The binder covers a largely helical surface of ribosomal RNA large subunit methyltransferase H from Clostridia, together with an adjoining loop. Nonpolar and aromatic side chains share this surface with several charged ones.

Target sequence: MQVNLITIGSLKADYIQRGSDEFSKRLSRYTDLEIIEIKAEKLRSNLSDAEKDKIKKQEAERILKKMSNTAYSIALDYQGKHMTSKGLAKSINNLQLQGYSELDFIIGGTLGLHSQVKDAADHVLSLSNMTFTHEMARLILLEQIYRAFKILNGEEYHR

Starting minibinder, 63 residues: GEEEEKERLIDETVQFAKEVGFTERRRAELRRDMIELALAPEQLRALREVYRTLAEDKREDNQ

Backbone model:
């Protein structure tokens, strides 16, 4: 199964970059992981609500162009449905049995995801009831994906 | 209380990052971010689990 991580912006903090690289390395044993970084819109101070919405729409258009028509898509939003590592593993296994070959995870930029992306996604996932910065959300998501694939491979070994 | 729990979670996270091989500079940045973001204990537990996972699997790879 191909796993695509579609994200707005790049990692700035060194400790996040190193953690992300380590998860990507470890995940290579289980899946093909591709990280698709989309350039973030420049954010000025004192943006109005209308300006914020316009920026989110511009980012959403770029995200939608990168989403695969044949992939199952999961958008990250703190108001989404919470899922345990076992739940995510079960979902990935069911998607493979349904014939999906690609899985898209989507993380917005500093302003979050526009509703257009969440409406287009097959599922809206919450990592926590609390919000995280987009850099931390990316790191936590990679850890959750890693745990899910370990569970899938551990269950195959033990059962 | 909550502030004491947050300090413990931050200390544990930094210790796991040390076991992964983060330099003192990188660990200082991690600690600073966790404090400045004013994360709730649940968010701090999530970050701790991230670095625990990295540290634990590194030890298994060395066995």
């Amino acid at each position: 199964m191909q796993v695509n991580l579609i994200t707005i912006g790049s990692l700035k903090a060194d400790y996040i970059q190193r953690g992300s690289d380590e998860f990507s390395k470890r995940l290579s044993r289980y899946t093909d992981l591709e990280i698709i970084e989309i350039k973030a819109e420049k954010l000025r101070s004192n943006l109005s609500d209308a300006e914020k919405d316009k920026i989110k729409k511009q980012e959403a258009e770029r995200i939608l162009k990168k989403m695969s028509n044949t992939a199952y898509s999961i958008a990250l939003d703190y108001q989404g449905k919470h899922m345990t590592s076992k739940g995510l593993a079960k979902s990935i296994n069911n998607l493979q049995l349904q014939g999906y070959s690609e899985l898209d995870f989507i993380i917005g930029g500093t302003l979050g995801l526009h509703s257009q992306v969440k409406d287009a996604a097959d599922h809206v996932l919450s990592l926590s009831n609390m919000t995280f910065t987009h850099e931390m959300a990316r790191l936590i998501l990679l850890e959750q994906i890693y745990r899910a694939f370990k569970i899938l491979n551990g269950e195959e070994y033990h059962r | 209380g909550e502030e004491e729990e947050k300090e413990r979670l931050i200390d544990e996270t930094v210790q796991f990052a040390k076991e992964v091989g983060f330099t003192e500079r990188r660990r200082a940045e991690l600690r600073r971010d966790m404090i400045e973001l004013a994360l709730a204990p649940e968010q701090l537990r999530a970050l701790r689990e991230v670095y625990r996972t990295l540290a634990e699997d590194k030890r298994e790879d060395n066995q």

All structures and effects described here come from computational prediction, and none is measured. Each variant makes one edit to the binder and is compared with the reference, meaning the best design up to that point.

## Variant 1: position 43

What happens on changing glutamine 43 to isoleucine?

The result is a predicted loss. Gln43, in the binder's third helix, rests against target Met130 and Phe132 and hydrogen bonds to the backbone of target Thr131. An isoleucine side chain cannot make that bond, which may explain the loss, although the variant has no reliable modelled placement.

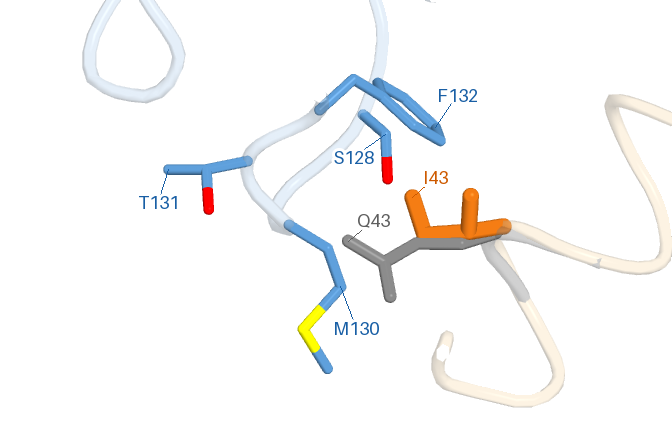
Glutamine 43 (gray) to isoleucine (orange), overlaid on the earlier design's pose, with target Met130, Thr131 and Phe132 in blue. Here and below, any dashes link polar atoms that lie close in one sampled model; the text goes by what most predictions agree on, which may be fewer bonds.

## Variant 2: position 60

How does the design respond to changing glutamate 60 to alanine?

The prediction is essentially unchanged. Glu60, near the end of the third helix, only grazes target Lys150, and alanine makes no lasting contact. This reference seems to draw little from the position.

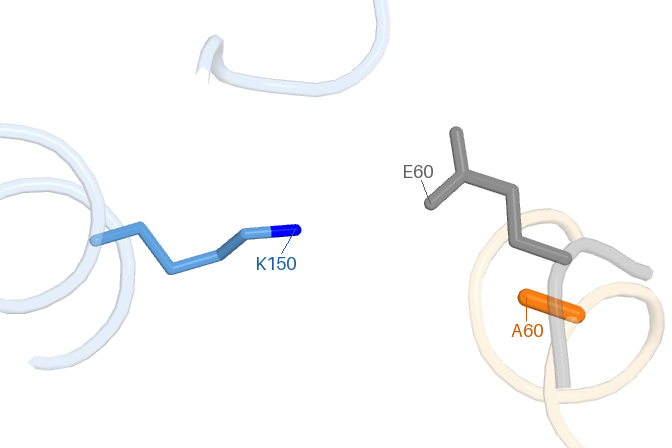
Glutamate 60 to alanine, shown with target Lys150.

## Variant 3: position 51

What follows from changing tyrosine 51 to glutamine?

A large predicted loss follows. Tyr51, in the third helix, lies against target Leu139, and with glutamine the binder cannot be placed with confidence. A flexible polar side chain probably cannot replace the broad ring over this nonpolar spot.

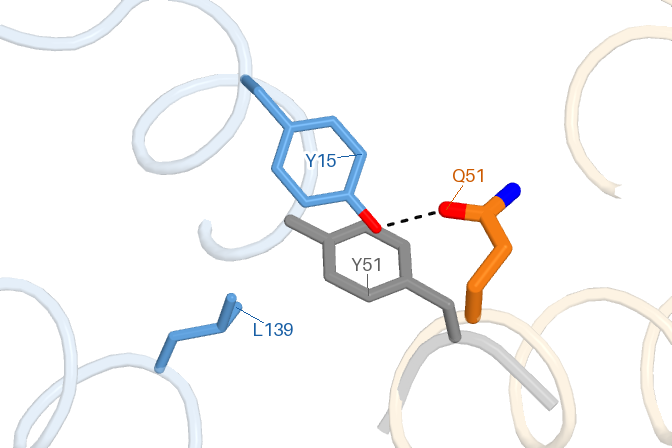
Tyrosine 51 to glutamine, with target Tyr15 and Leu139.

## Variant 4: position 47

What is the effect of changing leucine 47 to methionine?

This edit brings a predicted loss. Leu47, in the third helix, nestles against target Met136 and Ile140, whereas the variant's position on the target is uncertain. Both side chains are nonpolar, so leucine's branched, less flexible shape may be what matters.

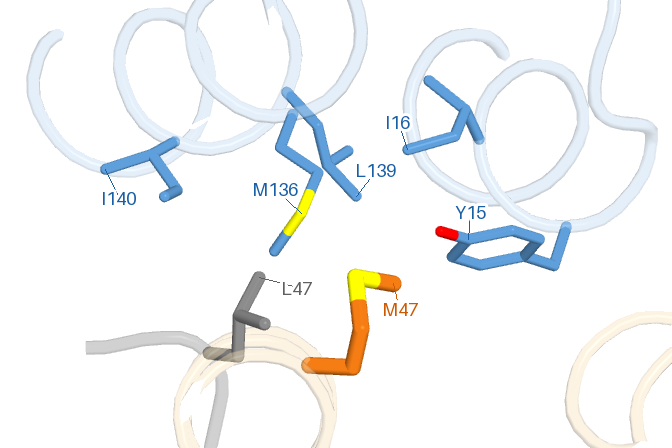
Leucine 47 to methionine, with target Tyr15, Met136, Leu139 and Ile140.

## Variant 5: position 49

How does changing glutamate 49 to leucine turn out?

It ends in a predicted loss. Glu49, in the third helix, forms a salt bridge with target Arg147, and the leucine variant yields no dependable arrangement of the complex. A purely nonpolar side chain is plausibly a poor neighbor for this charged patch.

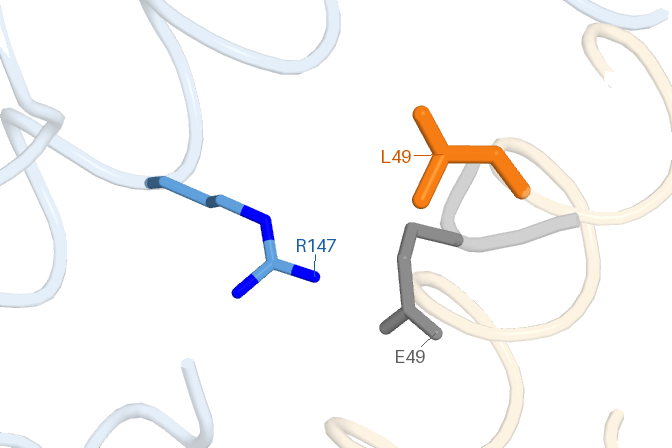
Glutamate 49 to leucine, with target Arg147.

## Variant 6: position 54

What comes of changing leucine 54 to tyrosine?

The predicted loss is large. Leu54, in the third helix, fits against target Glu22 and Phe23, while its backbone hydrogen bonds to target Arg26. Tyrosine may be too bulky for the space, though the variant is modelled too uncertainly to confirm a clash.

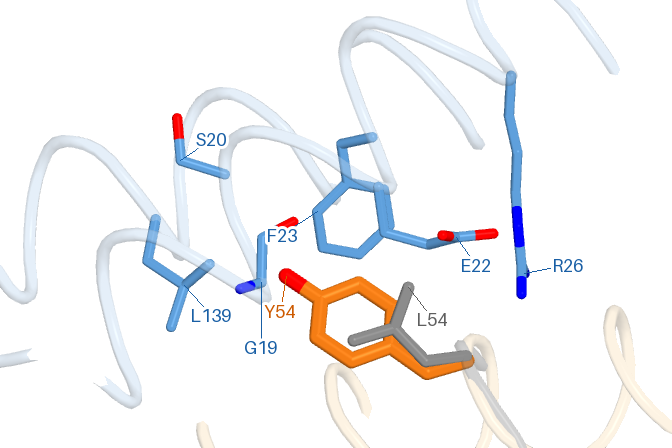
Leucine 54 to tyrosine, overlaid on the earlier design's pose, with target Gly19, Glu22, Phe23 and Arg26.

## Variant 7: position 39

Where does changing leucine 39 to valine leave the design?

It stays about level with the reference. Leu39, in the loop before the third helix, touches target Met136, while the shorter valine has no steady partner. Elsewhere, binder Asp33 loses its hydrogen bond to target Tyr15 and binder Asp57 its salt bridge to target Arg26. New packing of binder Glu42 and Ala46 against target Met130 and Phe132, respectively, may compensate.

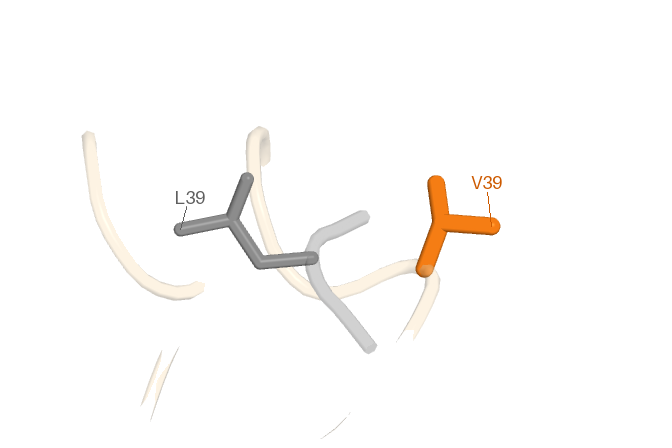
Leucine 39 to valine, with the old binder overlaid on the new pose and no target residue near enough to draw.

## Variant 8: position 57

What does changing aspartate 57 to isoleucine do?

It produces a large predicted gain, and the variant becomes the reference. Asp57, in the third helix, forms salt bridges with target Arg26 and Lys150 and a hydrogen bond with target Tyr146. Isoleucine gives these up, but still lies against target Arg26 and Tyr146 and also reaches target Phe23. Nearby, binder Leu54 loses its backbone hydrogen bond and gains contact with target Gly19.

The likely lesson is that this partly aromatic site prefers nonpolar cover. A carboxylate must shed water to enter an interface, and salt bridges do not always repay that cost.

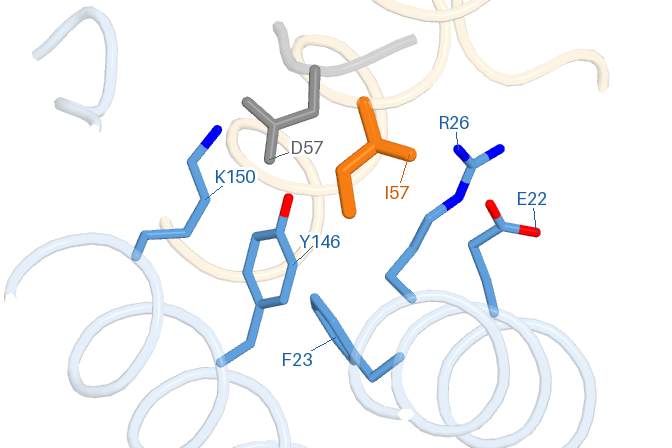
Aspartate 57 to isoleucine, with target Phe23, Arg26, Tyr146 and Lys150.

## Variant 9: position 49

With Ile57 in place, what results from changing glutamate 49 to glutamine?

A predicted gain results, and the edit is carried forward. In the Ile57 reference, Glu49 pairs with target Arg159, whereas glutamine only brushes target Glu143, Arg147 and Arg159. These contacts alone do not explain the gain. Glutamine may avoid repulsion from target Glu143 while keeping the polarity that leucine lacks, though leucine is tested on a different reference.

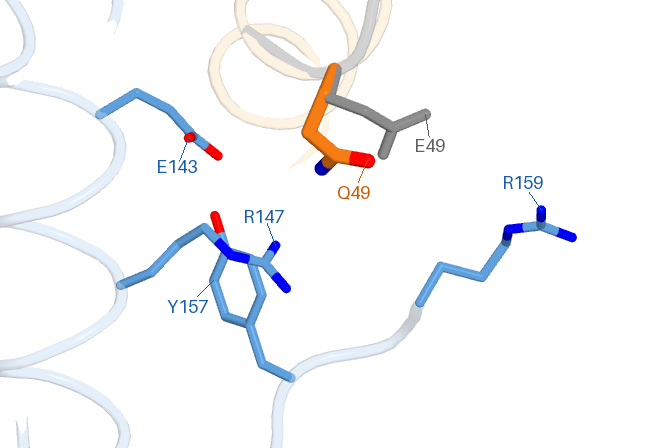
Glutamate 49 to glutamine, with target Glu143, Arg147 and Arg159.

## Variant 10: position 52

How does the prediction respond to changing arginine 52 to asparagine?

It hardly moves. Arg52, in the third helix, sits against target Arg159, offering packing but also bringing like charges together. Asparagine gives up both, and the effects may cancel. A new hydrogen bond from binder Gln49 to target Glu143 brings no evident net benefit.

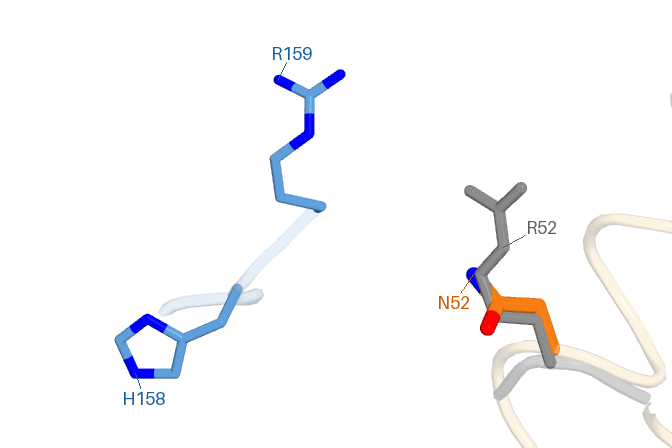
Arginine 52 to asparagine, with target His158 and Arg159.

## Variant 11: position 46

What is the outcome of changing alanine 46 to isoleucine?

The outcome is a predicted gain, so Ile46 joins the reference. From the third helix, both side chains meet target Phe132 and Ile140, but isoleucine probably fills the space beside them more completely. Binder Glu29 also picks up contact with target Tyr15, and binder Ala40 with target Met130.

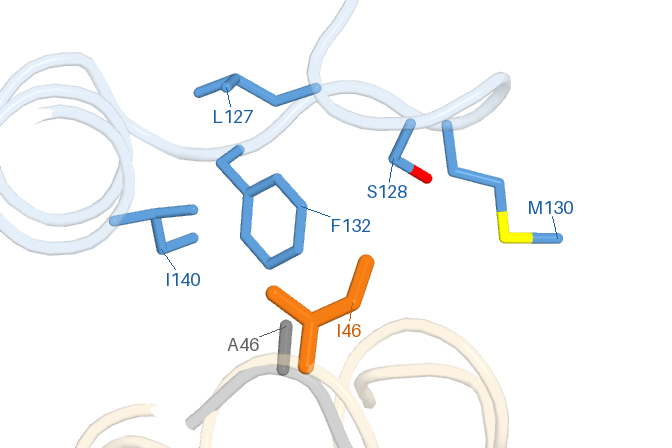
Alanine 46 to isoleucine, with target Leu127, Met130, Phe132 and Ile140.

## Variant 12: position 54

How does the design fare on changing leucine 54 to valine?

It suffers a large predicted loss. Valine still meets target Glu22 and Phe23 but no longer reaches target Gly19. Binder Glu60 also loses a salt bridge to target Lys150, while binder Lys58 gains one to target Glu22. Together with the tyrosine result, this suggests a site closely matched to leucine's size and shape. Valine's lower tendency to form helices may add to the cost.

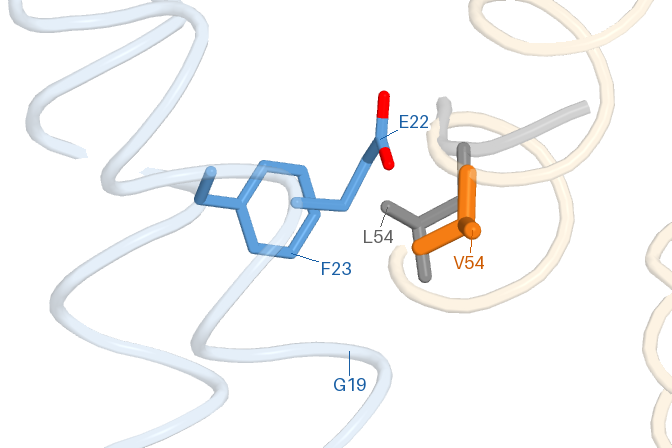
Leucine 54 to valine, with target Gly19, Glu22 and Phe23.

## Variant 13: position 57

What follows from changing isoleucine 57 to phenylalanine?

This variant shows a predicted loss. The ring keeps isoleucine's partners, target Phe23, Arg26 and Tyr146, and adds target Glu22. However, binder Thr53, one turn away, loses both its hydrogen bond and its packing with target Glu143. The extra bulk seems to disturb the neighboring fit.

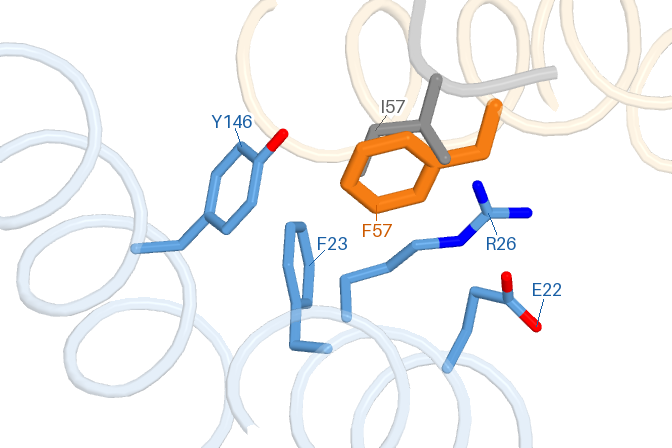
Isoleucine 57 to phenylalanine, with target Glu22, Phe23, Arg26 and Tyr146.

## Variant 14: position 26

What happens on changing the binder's arginine 26 to glutamate?

Neither a gain nor a loss is predicted. Binder Arg26, in the second helix, lies along target Asp14, Tyr15 and Arg18, forming a salt bridge with Asp14 while sharing the charge of Arg18. Glutamate reverses this, pairing with Arg18 and placing a like charge near Asp14. Binder Arg25 takes over the bridge to target Asp14, so the exchange appears to balance.

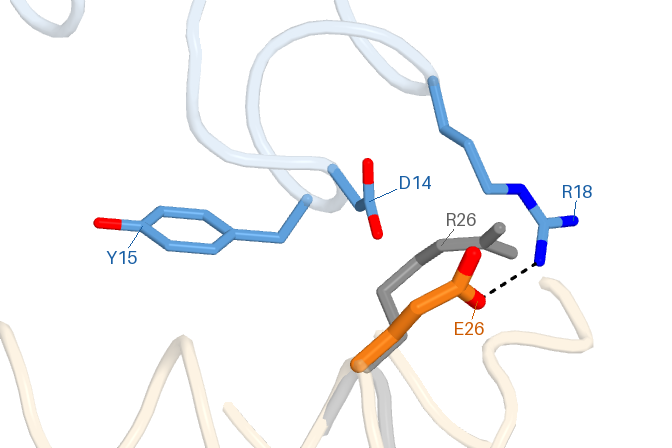
Binder arginine 26 to glutamate, with target Asp14, Tyr15 and Arg18.

## Variant 15: position 51

What is the effect of changing tyrosine 51 to asparagine?

The edit causes a large predicted loss. In this reference, Tyr51 covers target Leu139 and hydrogen bonds to the backbone of target Tyr15. With asparagine, no trustworthy binding geometry emerges. As with glutamine, a smaller amide seems unable to stand in for the aromatic ring.

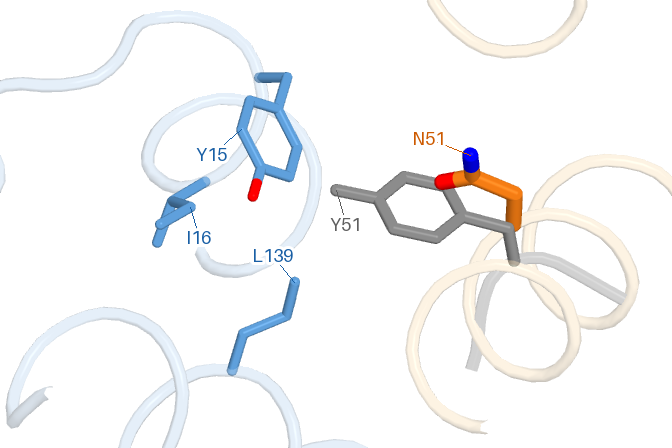
Tyrosine 51 to asparagine, with target Tyr15, Ile16 and Leu139.

## Variant 16: position 20

What comes of changing valine 20 to alanine?

There is a predicted gain, and the edit is kept. Val20, in the first helix, has no persistent target contact, and alanine only skims target Arg18. Binder Tyr51 even loses its hydrogen bond to the backbone of target Tyr15, so the contacts leave the gain unexplained. Alanine's stronger preference for helices is one possible cause.

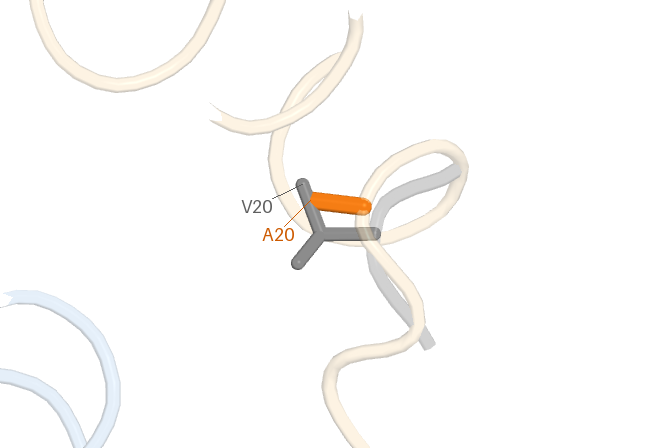
Valine 20 to alanine, with no target residue close enough to be shown.

## Variant 17: position 37

How does changing leucine 37 to asparagine turn out?

The prediction holds roughly steady. Leu37, in the second helix, leans on target Thr133 and Met136, which asparagine meets only lightly, and binder Leu47 also loses touch with target Met136. Meanwhile, binder Glu29 gains hydrogen bonds to the backbone of target Asp14 and Tyr15, possibly offsetting the lost packing.

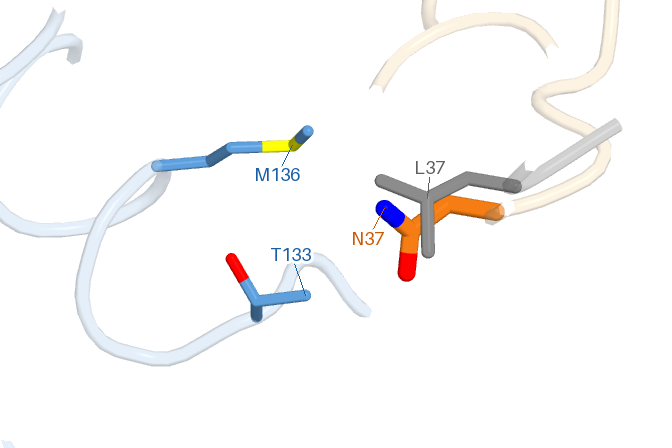
Leucine 37 to asparagine, with target Thr133 and Met136.

## Variant 18: position 26

With Ala20 in the reference, what does changing the binder's arginine 26 to glutamate do?

Again it makes no appreciable predicted difference. Glutamate trades arginine's packing and its salt bridge with target Asp14 for a salt bridge with target Arg18, and binder Arg25 once more pairs with target Asp14. This patch carries both charges and apparently accommodates either.

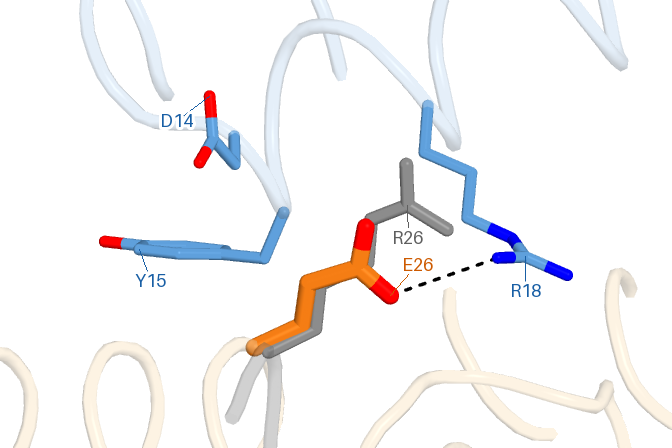
Binder arginine 26 to glutamate, alongside target Asp14, Tyr15 and Arg18.

## The best design and what the predictions favor

The best design carries four edits: aspartate 57 to isoleucine, glutamate 49 to glutamine, alanine 46 to isoleucine and valine 20 to alanine. It shows a large predicted gain over the start, and its interface is modelled with confidence.

Final sequence: GEEEEKERLIDETVQFAKEAGFTERRRAELRRDMIELALAPEQLRILRQVYRTLAEIKREDNQ

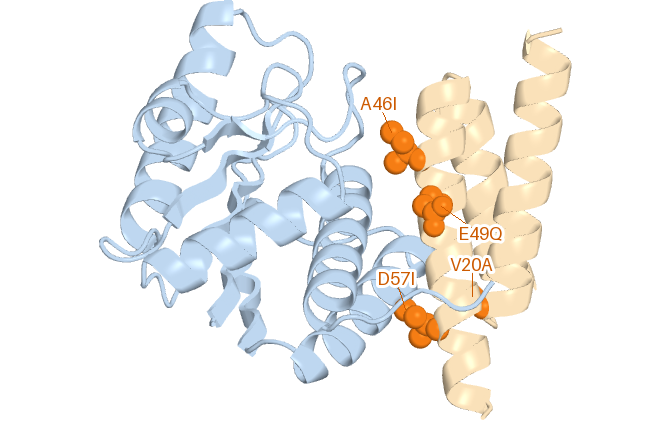
The whole final complex, with the target pale blue, the binder pale orange and the side chains that differ from the start as orange spheres.

The predictions favor an interface carried by the binder's third helix, with closely fitted, mostly nonpolar side chains. Isoleucine suits position 46, against target Phe132 and Ile140, and position 57, against target Phe23, Arg26 and Tyr146. Leucine is preferred at 47, over target Met136 and Ile140, and at 54, beside target Gly19, Glu22 and Phe23. Tyrosine is preferred at 51, over target Leu139. Binder Val50 and Thr53 complete this face, though no variant tests them.

Neutral polar side chains have a place too: glutamine is favored at 43, where it bonds to the target's loop backbone, and at 49, beside a cluster of target charges. In the first helix, alanine is favored over valine at 20. The edits tried at binder positions 26, 37, 39, 52 and 60 make little difference.

Above all, the predictions argue against replacing the ring at 51 with an amide, or the leucine at 54 with valine or tyrosine. They also disfavor aspartate or phenylalanine at 57, methionine at 47, isoleucine at 43 and leucine at 49. Added nonpolar bulk appears to help only where its shape fits and the target offers a nonpolar surface in return.